Mutating a minibinder against phthiocerol synthesis polyketide synthase type I PpsC

The target is phthiocerol synthesis polyketide synthase type I PpsC.

Target sequence: MATATTASETPAEPAIVRERPGGPTMRAVVLDGFGGLDVLTHTDITKPLPKAGEVVIRVKGFGINHAEMHMRRGEWAEAAEVSGIECVGIVDACPEGEFPVGAKVAALMGGLGRTVNGSYAEFTRVRAENVALIESDLPWDQLAALPETYATAWTCLFRNLRLFAGQIVVIRGATSSFGQAAVKLAVEAGVRVIATTRNANRFDMLTALGAERAELEVPDLSTRIAETKQVDAVLDLVGNSTILDSLDMLRRGGTACLAGWLGGLDPIPDFNPLLRMASGVNLNFFGSFVFGSPGFPLSDVPLQGIADKVRDGRLEARPLRVFSFDQIREAHRVMEAGEAGGKMVVVLD

Starting binder sequence: GDEEFRRLRAEAIRVYHAADKIPHVMPLLLDDPDDPNPEEGAELFRLVGAVNIKAAAFINSPSLSEEERARLYAEMLAAIAALEAFMEEMRRRS

A model of the two together, with the target as the first chain:
């Protein structure tokens, strides 16, 4: 059945939506046109007013993501005046009471930085379905490193793949910061991890994260591992080029979750599910754009529990780089130059 | 006419939403040291975004002339072709 578009939000051309001053103001970083780093402009804009079903958050930190670079350059149809797809902070207002005023929260997606002003500001407003409690003693820079990466990893591993201790997961394409986060989170949960990379020189990195074994990423990997037909789950970050091979690894009842496209976007040729798929295996797709939609509230992700594991030394998730709010241009420069090396965050006072 | 525009617009909406998925899957993976040519990933992202933009332009053109609507549709098709050509070139390089 074709899904009718219910979003009257279909955009025209790339445009920056600007709010007009009128009432209390706040500091923000706005896009002053599309372009290079100099379009990121500190200015005062109107503080968001409370709205039913939404949460006004006093922003204390946020992650830096490649999506914001592309929005800054006008390379995407939707870019809000204020960028930023995630944050952590303190509830400033919540008219329907979904979250207590003063609570520590994370926010992710829900149009932040795209269809509504995002997190590069002292305050942001987001739908309650895109907010989760994160009552934790961790410093704000450490909390800011968690929402996008770990909400996505947790959901893939534990909601969609339903993993628990003792099971075997194959994580294909495990060397990105997201792939490494998935390895670490699975290992912390007692899952036995086989992680892959295209370069054998990175095997030691993967086993240092706690993978039981590293394997070379090849299209026919299922024919090269002894665990084939006994693997409980595959998290496939390579994508279309490997997903059928990933299905071949699974025990009956197992699931392969497609969550990346490191191998490109080419369609799978000649796919006949009746003839190709083993009986009783599952194919799943996940993208973080679903957070806040029915069935996927951000609050289902145990971000507070994940933060507690970081505090207790059970999970390594510290940001590699921490910037002040005044350093937003340098943060963008570092990421675009390929110099990040890991998750980068900005903290506000 | 108007029936043909509605059909093509429905198609463009599907193209728009398909292209819109990629930024939410791709950004977490762009720092991958297994990617020997990160500029290719960045260009792929840009080309997907161009499809998104041109589809949106066509979708939002019902009040424009039939001639202008046809031009916008052709621009969307050209963006799709550019993406597909780049993907083919990436395959030849690998």
């Amino acid at each position: 059945m074709a899904t009718a578009t219910t979003a009257s939000e279909t955009p025209a051309e790339p445009a920056i939506v600007r709010e007009r001053p009128g009432g209390p103001t706040m500091r923000a970083v706005v896009l002053d046109g599309f372009g290079g780093l100099d379009v990121l402009t500190h200015t005062d804009i109107t503080k968001p007013l409370p709205k039913a079903g939404e949460v006004v958050i006093r922003v204390k930190g946020f992650g830096i993501n490649h999506a914001e670079m592309h929005m800054r350059r006008g390379e995407w149809a939707e870019a809000a005046e204020v960028s930023g797809i995630e944050c952590v902070g303190i509830v400033d207002a919540c008219p329907e009471g979904e979250f207590p005023v003063g609570a520590k929260v994370a926010a992710l997606m829900g149009g932040l930085g795209r269809t509504v002003n995002g997190s590069y500001a002292e305050f942001t407003r987001v739908r309650a379905e895109n907010v989760a409690l994160i009552e934790s003693d961790l410093p704000w820079d450490q909390l800011a490193a968690l929402p996008e990466t770990y909400a996505t990893a947790w959901t893939c591993l534990f909601r969609n793949l339903r993993l628990f201790a003792g099971q075997i997961v194959v994580i294909r394409g495990a060397t990105s910061s997201f792939g490494q986060a998935a390895v670490k989170l699975a290992v912390e949960a007692g899952v036995r991890v086989i992680a892959t990379t295209r370069n054998a020189n990175r095997f030691d990195m993967l086993t240092a994260l706690g993978a039981e074994r590293a394997e070379l990423e090849v299209p026919d990997l299922s024919t090269r591992i002894a665990e084939t037909k006994q693997v409980d789950a595959v998290l496939d970050l390579v994508g279309n080029s490997t997903i059928l091979d990933s299905l071949d690894m699974l025990r009956r009842g197992g699931t392969a979750c497609l969550a990346g496209w490191l191998g490109g976007l080419d369609p799978i040729p000649d796919f006949n599910p009746l003839l190709r798929m083993a009986s009783g295996v599952n194919l799943n797709f996940f993208g973080s754009f679903v957070f806040g939609s029915p069935g996927f509230p951000l609050s289902d992700v145990p971000l507070q529990g994940i933060a507690d594991k970081v505090r207790d030394g059970r999970l390594e998730a510290r940001p590699l780089r921490v910037f002040s709010f005044d350093q937003i241009r340098e943060a963008h420069r570092v990421m675009e130059a390929g110099e990040a090396g890991g998750k980068m965050v900005v903290v506000l006072d | 006419g108007d029936e043909e525009f509605r059909r093509l617009r429905a198609e463009a909406i599907r193209v728009y939403h398909a292209a819109d998925k990629i930024p939410h899957v791709m950004p977490l993976l762009l720092d991958d040291p297994d990617d020997p040519n990160p500029e290719e990933g960045a260009e792929l992202f840009r080309l997907v975004g161009a499809v998104n933009i041109k589809a949106a332009a066509f979708i939002n053109s019902p009040s424009l002339s039939e001639e202008e609507r046809a031009r916008l549709y052709a621009e969307m098709l050209a963006a799709i072709a550019a993406l597909e050509a780049f993907m083919e070139e990436m395959r030849r390089r690998s």

All structures and binding effects described here come from computation rather than measurement.

The first candidate carries L29Y and, next to the starting design, is predicted to bind the target about equally well. Leu29, in the binder's first helix, rests against the target's Leu237 and Gly260. Tyrosine meets the target's Leu262 instead, and some neighboring contacts fall away. The site seems to accommodate a larger ring without rewarding it, and leucine stays.

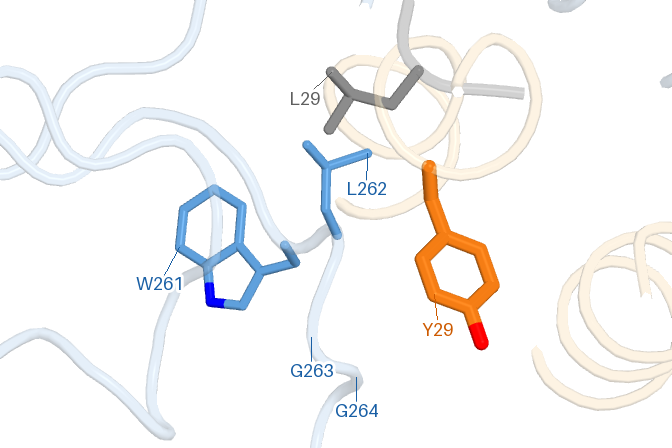
L29Y near target Trp261 and Leu262, with the old binder laid onto the new pose, the old side chain gray, the new one orange and target residues blue. Only one of the repeated predictions is pictured each time, with dashes for its possible hydrogen bonds; some don't hold up in repeat predictions, and the text doesn't count them.

The predicted effect of G49Y, in the second helix, is strongly unfavorable. The binder's Gly49 only grazes the target's Glu75, and with tyrosine there the complex has no reliable modelled structure. Having no side chain may be what lets this part of the helix lie close to the target. The mutation is dropped.

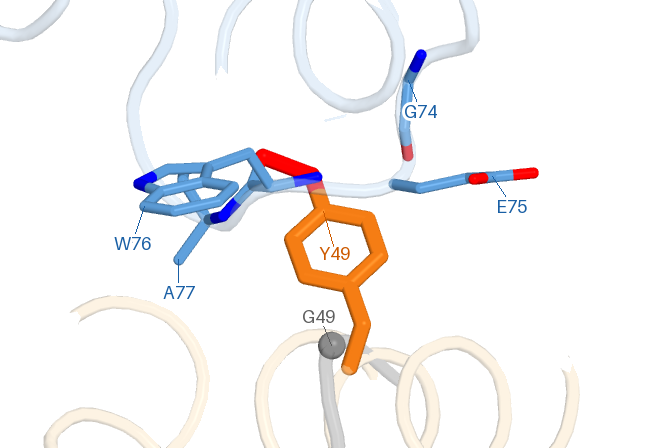
G49Y beside target Gly74, Glu75, Trp76 and Ala77.

If we introduce V25I+I53G, we can expect much looser binding. Val25, in the binder's first helix, sits against the target's Gly260, Trp261 and Phe285, while Ile53, in the second, covers the target's Pro14, Glu75, Trp76 and Ala77. The candidate cannot be placed with confidence. An extra carbon may crowd the first site, or glycine may empty the second and weaken the helix; the pair leaves these causes unresolved.

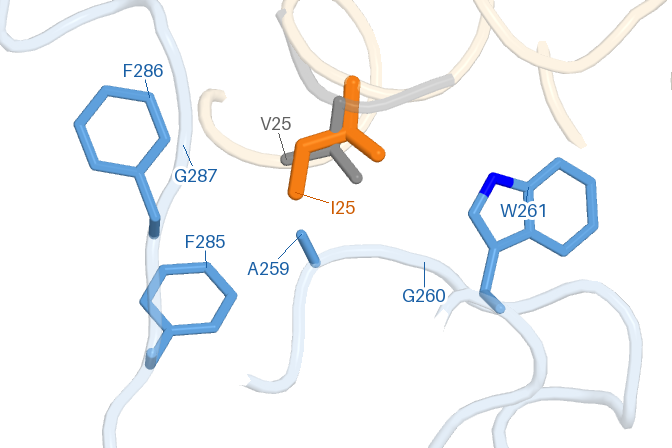
V25I among target Gly260, Trp261 and Phe285.

The computed affinity of A56G+R91E, compared with that of the best design so far, is far lower. The binder's Ala56, in the second helix, originally touches the target's Pro11, and Arg91, in the third, forms a salt bridge with the target's Asp266. No dependable arrangement emerges afterward. Glutamate would replace attraction with repulsion and glycine would make the helix more flexible, so either could contribute.

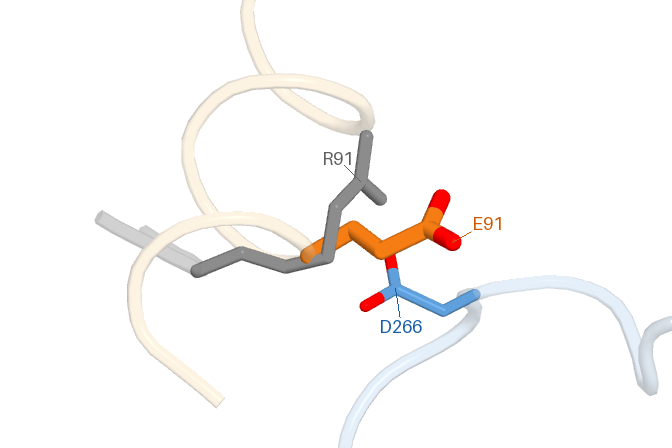
R91E opposite target Asp266.

Next to the best design so far, the D34W candidate is predicted to bind far worse. Asp34, in the loop after the binder's first helix, hydrogen-bonds to the target's Thr175, Thr197 and Arg198 backbone, and pairs with the charge of its Arg202. Tryptophan is bulky and uncharged and cannot reproduce this network, which probably explains why no convincing complex is found.

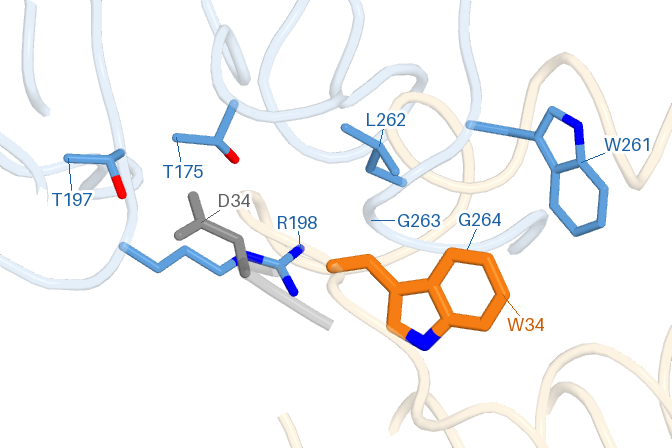
D34W laid onto the earlier design's pose, near target Thr175, Thr197 and Arg198.

For I53F, the modelled effect on binding is highly unfavorable. Isoleucine in the binder's second helix fits against the target's Pro14 and its stretch from Glu75 to Ala77. Phenylalanine touches the target's Thr10 instead, and the binder's Val25 loses contact with the target's Trp261. Both side chains are hydrophobic, so size and shape appear to matter here.

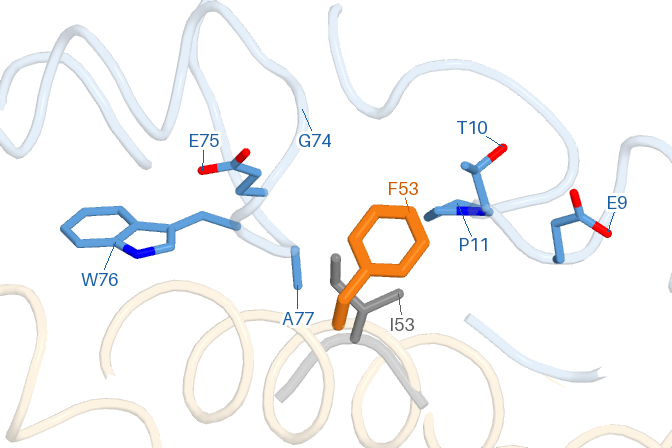
I53F with target Thr10, Glu75, Trp76 and Ala77.

With A19K+G49A, the prediction is much looser binding. Ala19, in the binder's first helix, has no lasting target contact, and Gly49 merely brushes the target's Glu75. The candidate's position on the target is uncertain. Even a methyl group may be too much at position 49, although the new lysine could also disturb the binder's own fold.

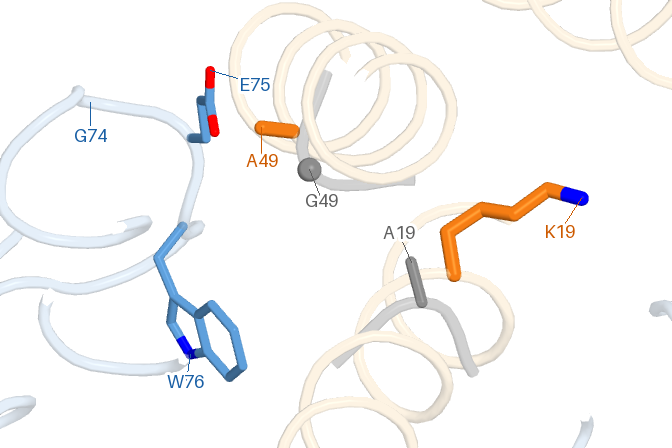
A19K+G49A, with target Gly74, Glu75 and Trp76.

The affinity expected for D20W+R46Y is far below that of the best design so far. In the binder's first helix, Asp20 hydrogen-bonds to the target's Trp76 and forms a salt bridge with its Arg114, despite lying near its acidic Glu78. Arg46, in the second helix, leans on the target's Glu75. The two aromatic replacements yield no trustworthy pose, suggesting that lost polar interactions or added bulk outweigh any relief of repulsion.

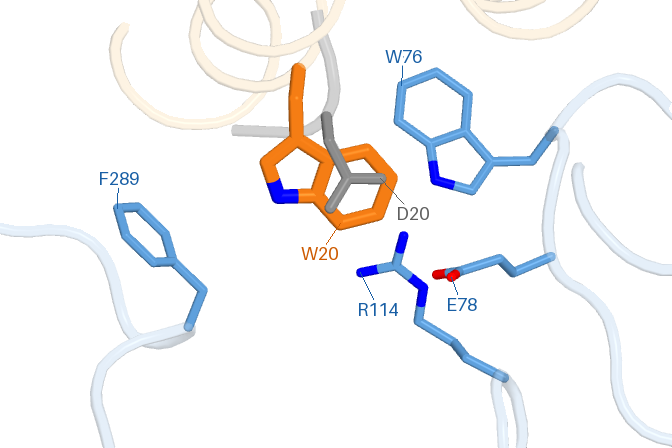
D20W laid onto the earlier design's pose, beside target Trp76, Glu78, Arg114 and Phe289.

The K21F+G49Y candidate is modelled to bind far worse than the best design so far, still the starting sequence. Lys21, in the binder's first helix, lies against the target's Phe285 and Phe289, whereas phenylalanine finds no steady partner. The binder's Tyr49 now reaches the target's Trp76 and Ala77 and hydrogen-bonds to its Arg114. However, the binder shifts, and its Asp20 and His24 lose their bonds to that arginine. The new contacts seem to come at the expense of existing ones.

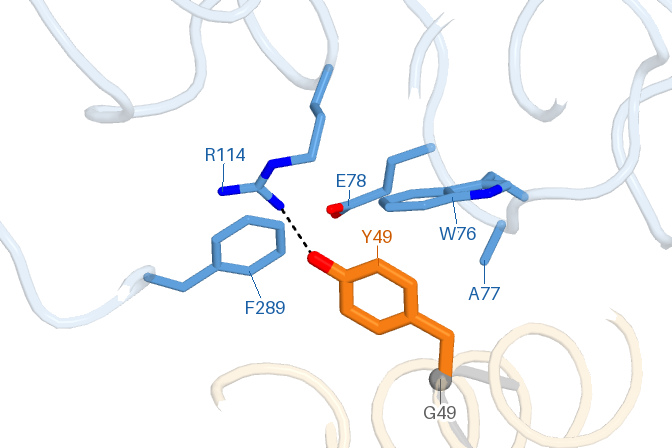
G49Y near target Trp76, Ala77 and Arg114, with the old binder laid onto the new pose.

The predicted effect of H24S+L30E is favorable. His24, in the binder's first helix, hydrogen-bonds to the target's Arg114 and touches its Phe289. The smaller serine gives up the arginine but nestles against the target's Gly287 and Phe289, with a backbone-to-backbone hydrogen bond to its Ser288. In the binder's loop, Glu30 keeps leucine's contact with the target's His66 and adds a hydrogen bond to its His70. Closer backbone approach and a polar partner for the histidines are both plausible reasons, though neither is tested alone. This candidate becomes the best design so far.

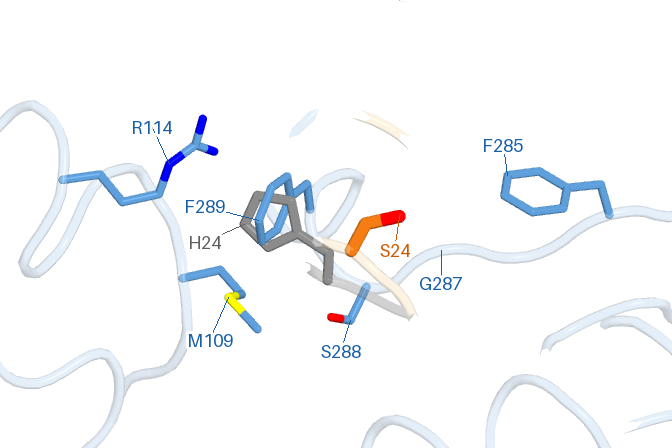
H24S among target Arg114, Gly287, Ser288 and Phe289.

If we add D34T+G49N to that design, the computed binding is much looser, and no pose is reliable. Threonine lacks the charge that pairs the binder's Asp34 with the target's Arg202, while asparagine adds bulk where Gly49 skims the target's Glu75. Both explanations agree with earlier candidates, and neither mutation is kept.

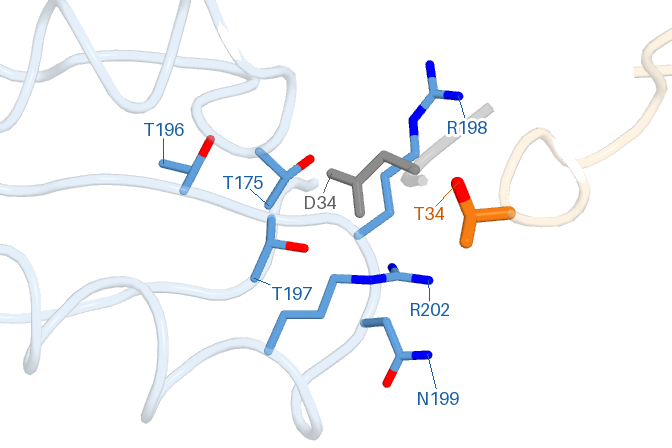
D34T laid onto the earlier design's pose, near target Thr175, Thr197, Arg198 and Arg202.

The predicted affinity of the P27S candidate, compared with that of the best design so far, is higher. Pro27, late in the binder's first helix, contacts the target's His66, Ala67 and Trp76, and serine retains the first two. Elsewhere, the backbone of the binder's Asp20 gains a hydrogen bond to the target's Trp76, and contacts around the target's Phe289 rearrange. These exchanges do not clearly explain the gain; removing proline's rigid ring may let the helix settle more easily. P27S is carried forward.

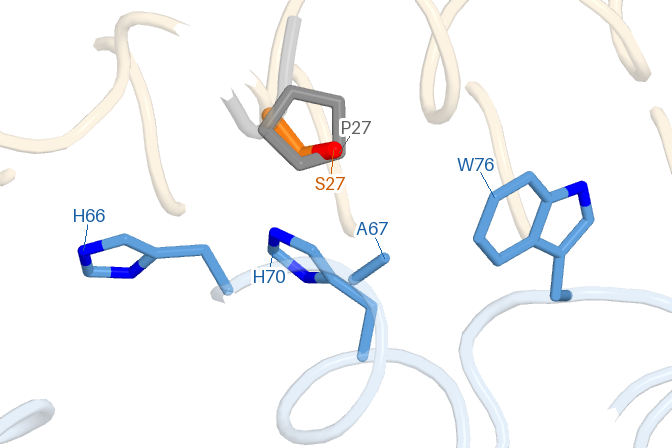
P27S beside target His66, Ala67, His70 and Trp76.

Next to this updated design, I53L+I59W is expected to bind far worse. Both positions lie in the binder's second helix. Ile53 contacts the target's Trp76 and Ala77, but leucine reaches only the alanine, and the binder's Asn52 loses its hydrogen bond to that residue's backbone. Position 59 has no persistent contact before or after. Isoleucine's particular branching may matter, although an effect of tryptophan cannot be excluded.

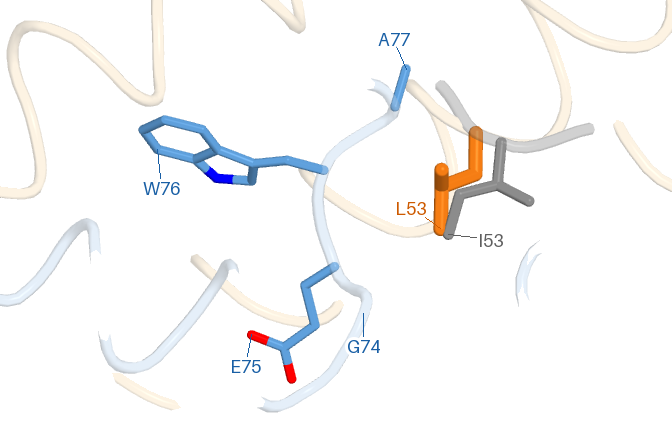
I53L against target Glu75, Trp76 and Ala77.

For D31N+L44N, the computed effect is strongly unfavorable. Asp31, in the binder's loop, hydrogen-bonds to both the side chain and backbone of the target's Ser177. Asparagine loses the backbone bond and meets the target's Gly341 and Gly342. In the second helix, Leu44 packs against the target's Leu265, which the polar replacement scarcely reaches. The binder shifts, and its Ser27 leaves the target's His66 and Ala67. A polar anchor and a hydrophobic contact both appear weakened, and the pair is discarded.

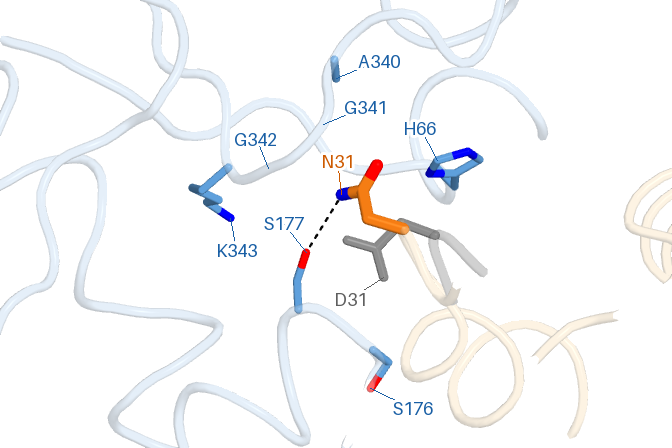
D31N near target Ser176, Ser177, Gly341 and Gly342.

If we introduce K21R+R46K, predicted binding holds about steady. The binder's position 21 still rests on the target's Phe289, and position 46 makes fuller contact with the target's Glu75, which the binder's Phe45 now touches too. Both mutations preserve a long, positively charged side chain, which may be why they are tolerated. The best design so far is unchanged.

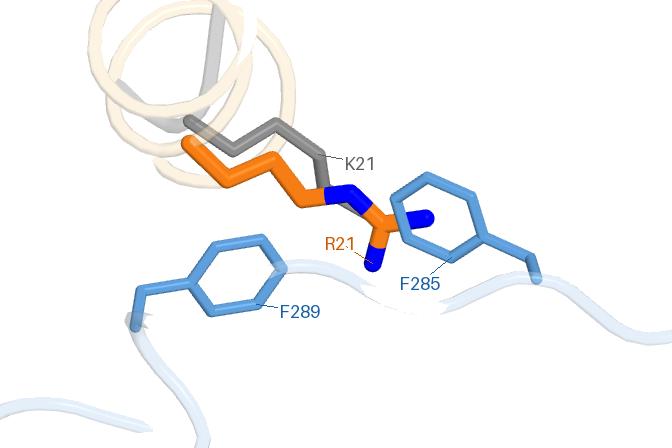
K21R beside target Phe285 and Phe289.

The modelled affinity of P23M+A42Q is higher than that of the best design so far. Methionine keeps proline's contact with the target's Trp76 and generally suits a helix better. In the binder's second helix, Ala42 has no stable partner, whereas the longer glutamine hydrogen-bonds to the target's Arg73. The binder's Phe45 also gains contact with the target's Trp76, although the binder's Asp20 loses its backbone bond there. The benefit could come from either mutation, and both are kept.

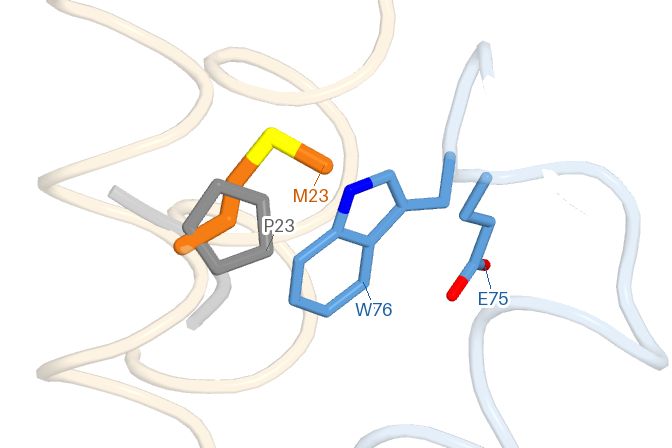
P23M next to target Glu75 and Trp76.

The best design overall carries P23M+H24S+P27S+L30E+A42Q. It is predicted to bind far better than the starting design, and its interface is modelled with confidence.

Final binder sequence: GDEEFRRLRAEAIRVYHAADKIMSVMSLLEDDPDDPNPEEGQELFRLVGAVNIKAAAFINSPSLSEEERARLYAEMLAAIAALEAFMEEMRRRS

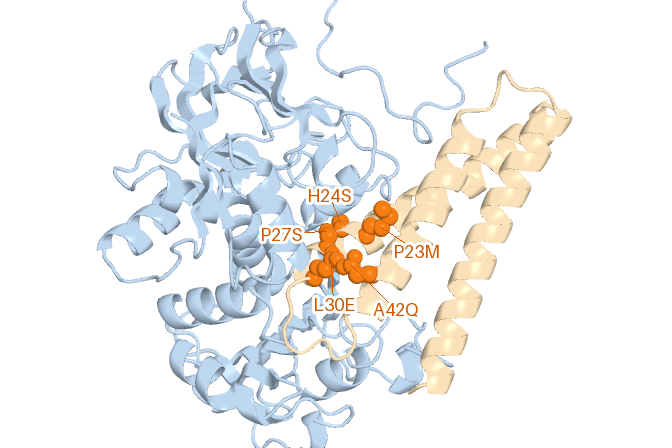
The whole final complex, with the target pale blue, the binder pale orange and side chains that differ from the start as orange spheres.

The predictions favor a binder that combines an acidic loop with closely fitted helices. In the loop, Asp31, Asp32 and Asp34 bond to the target's polar patch of Thr175, Ser176, Ser177, Thr197 and Arg202, while Glu30 engages its His70. The binder's Val25, Met26, Leu29 and Leu44 supply hydrophobic surface around the target's Trp261, and Met23, Phe45 and Ile53 do the same around its Trp76. The binder's Asp20 and Arg91 complement the target's Arg114 and Asp266.

The predictions also favor serine over proline at binder position 27 and, as pairs, Ser24 with Glu30 and Met23 with Gln42. They tolerate tyrosine at 29 and a joint exchange of basic residues at 21 and 46. They argue against replacing Gly49, reshaping Ile53 or giving up Asp34. With less certainty, because the evidence comes from paired mutations, they also disfavor removing the charges at 20 and 31, reversing the charge at 91 or making position 44 polar.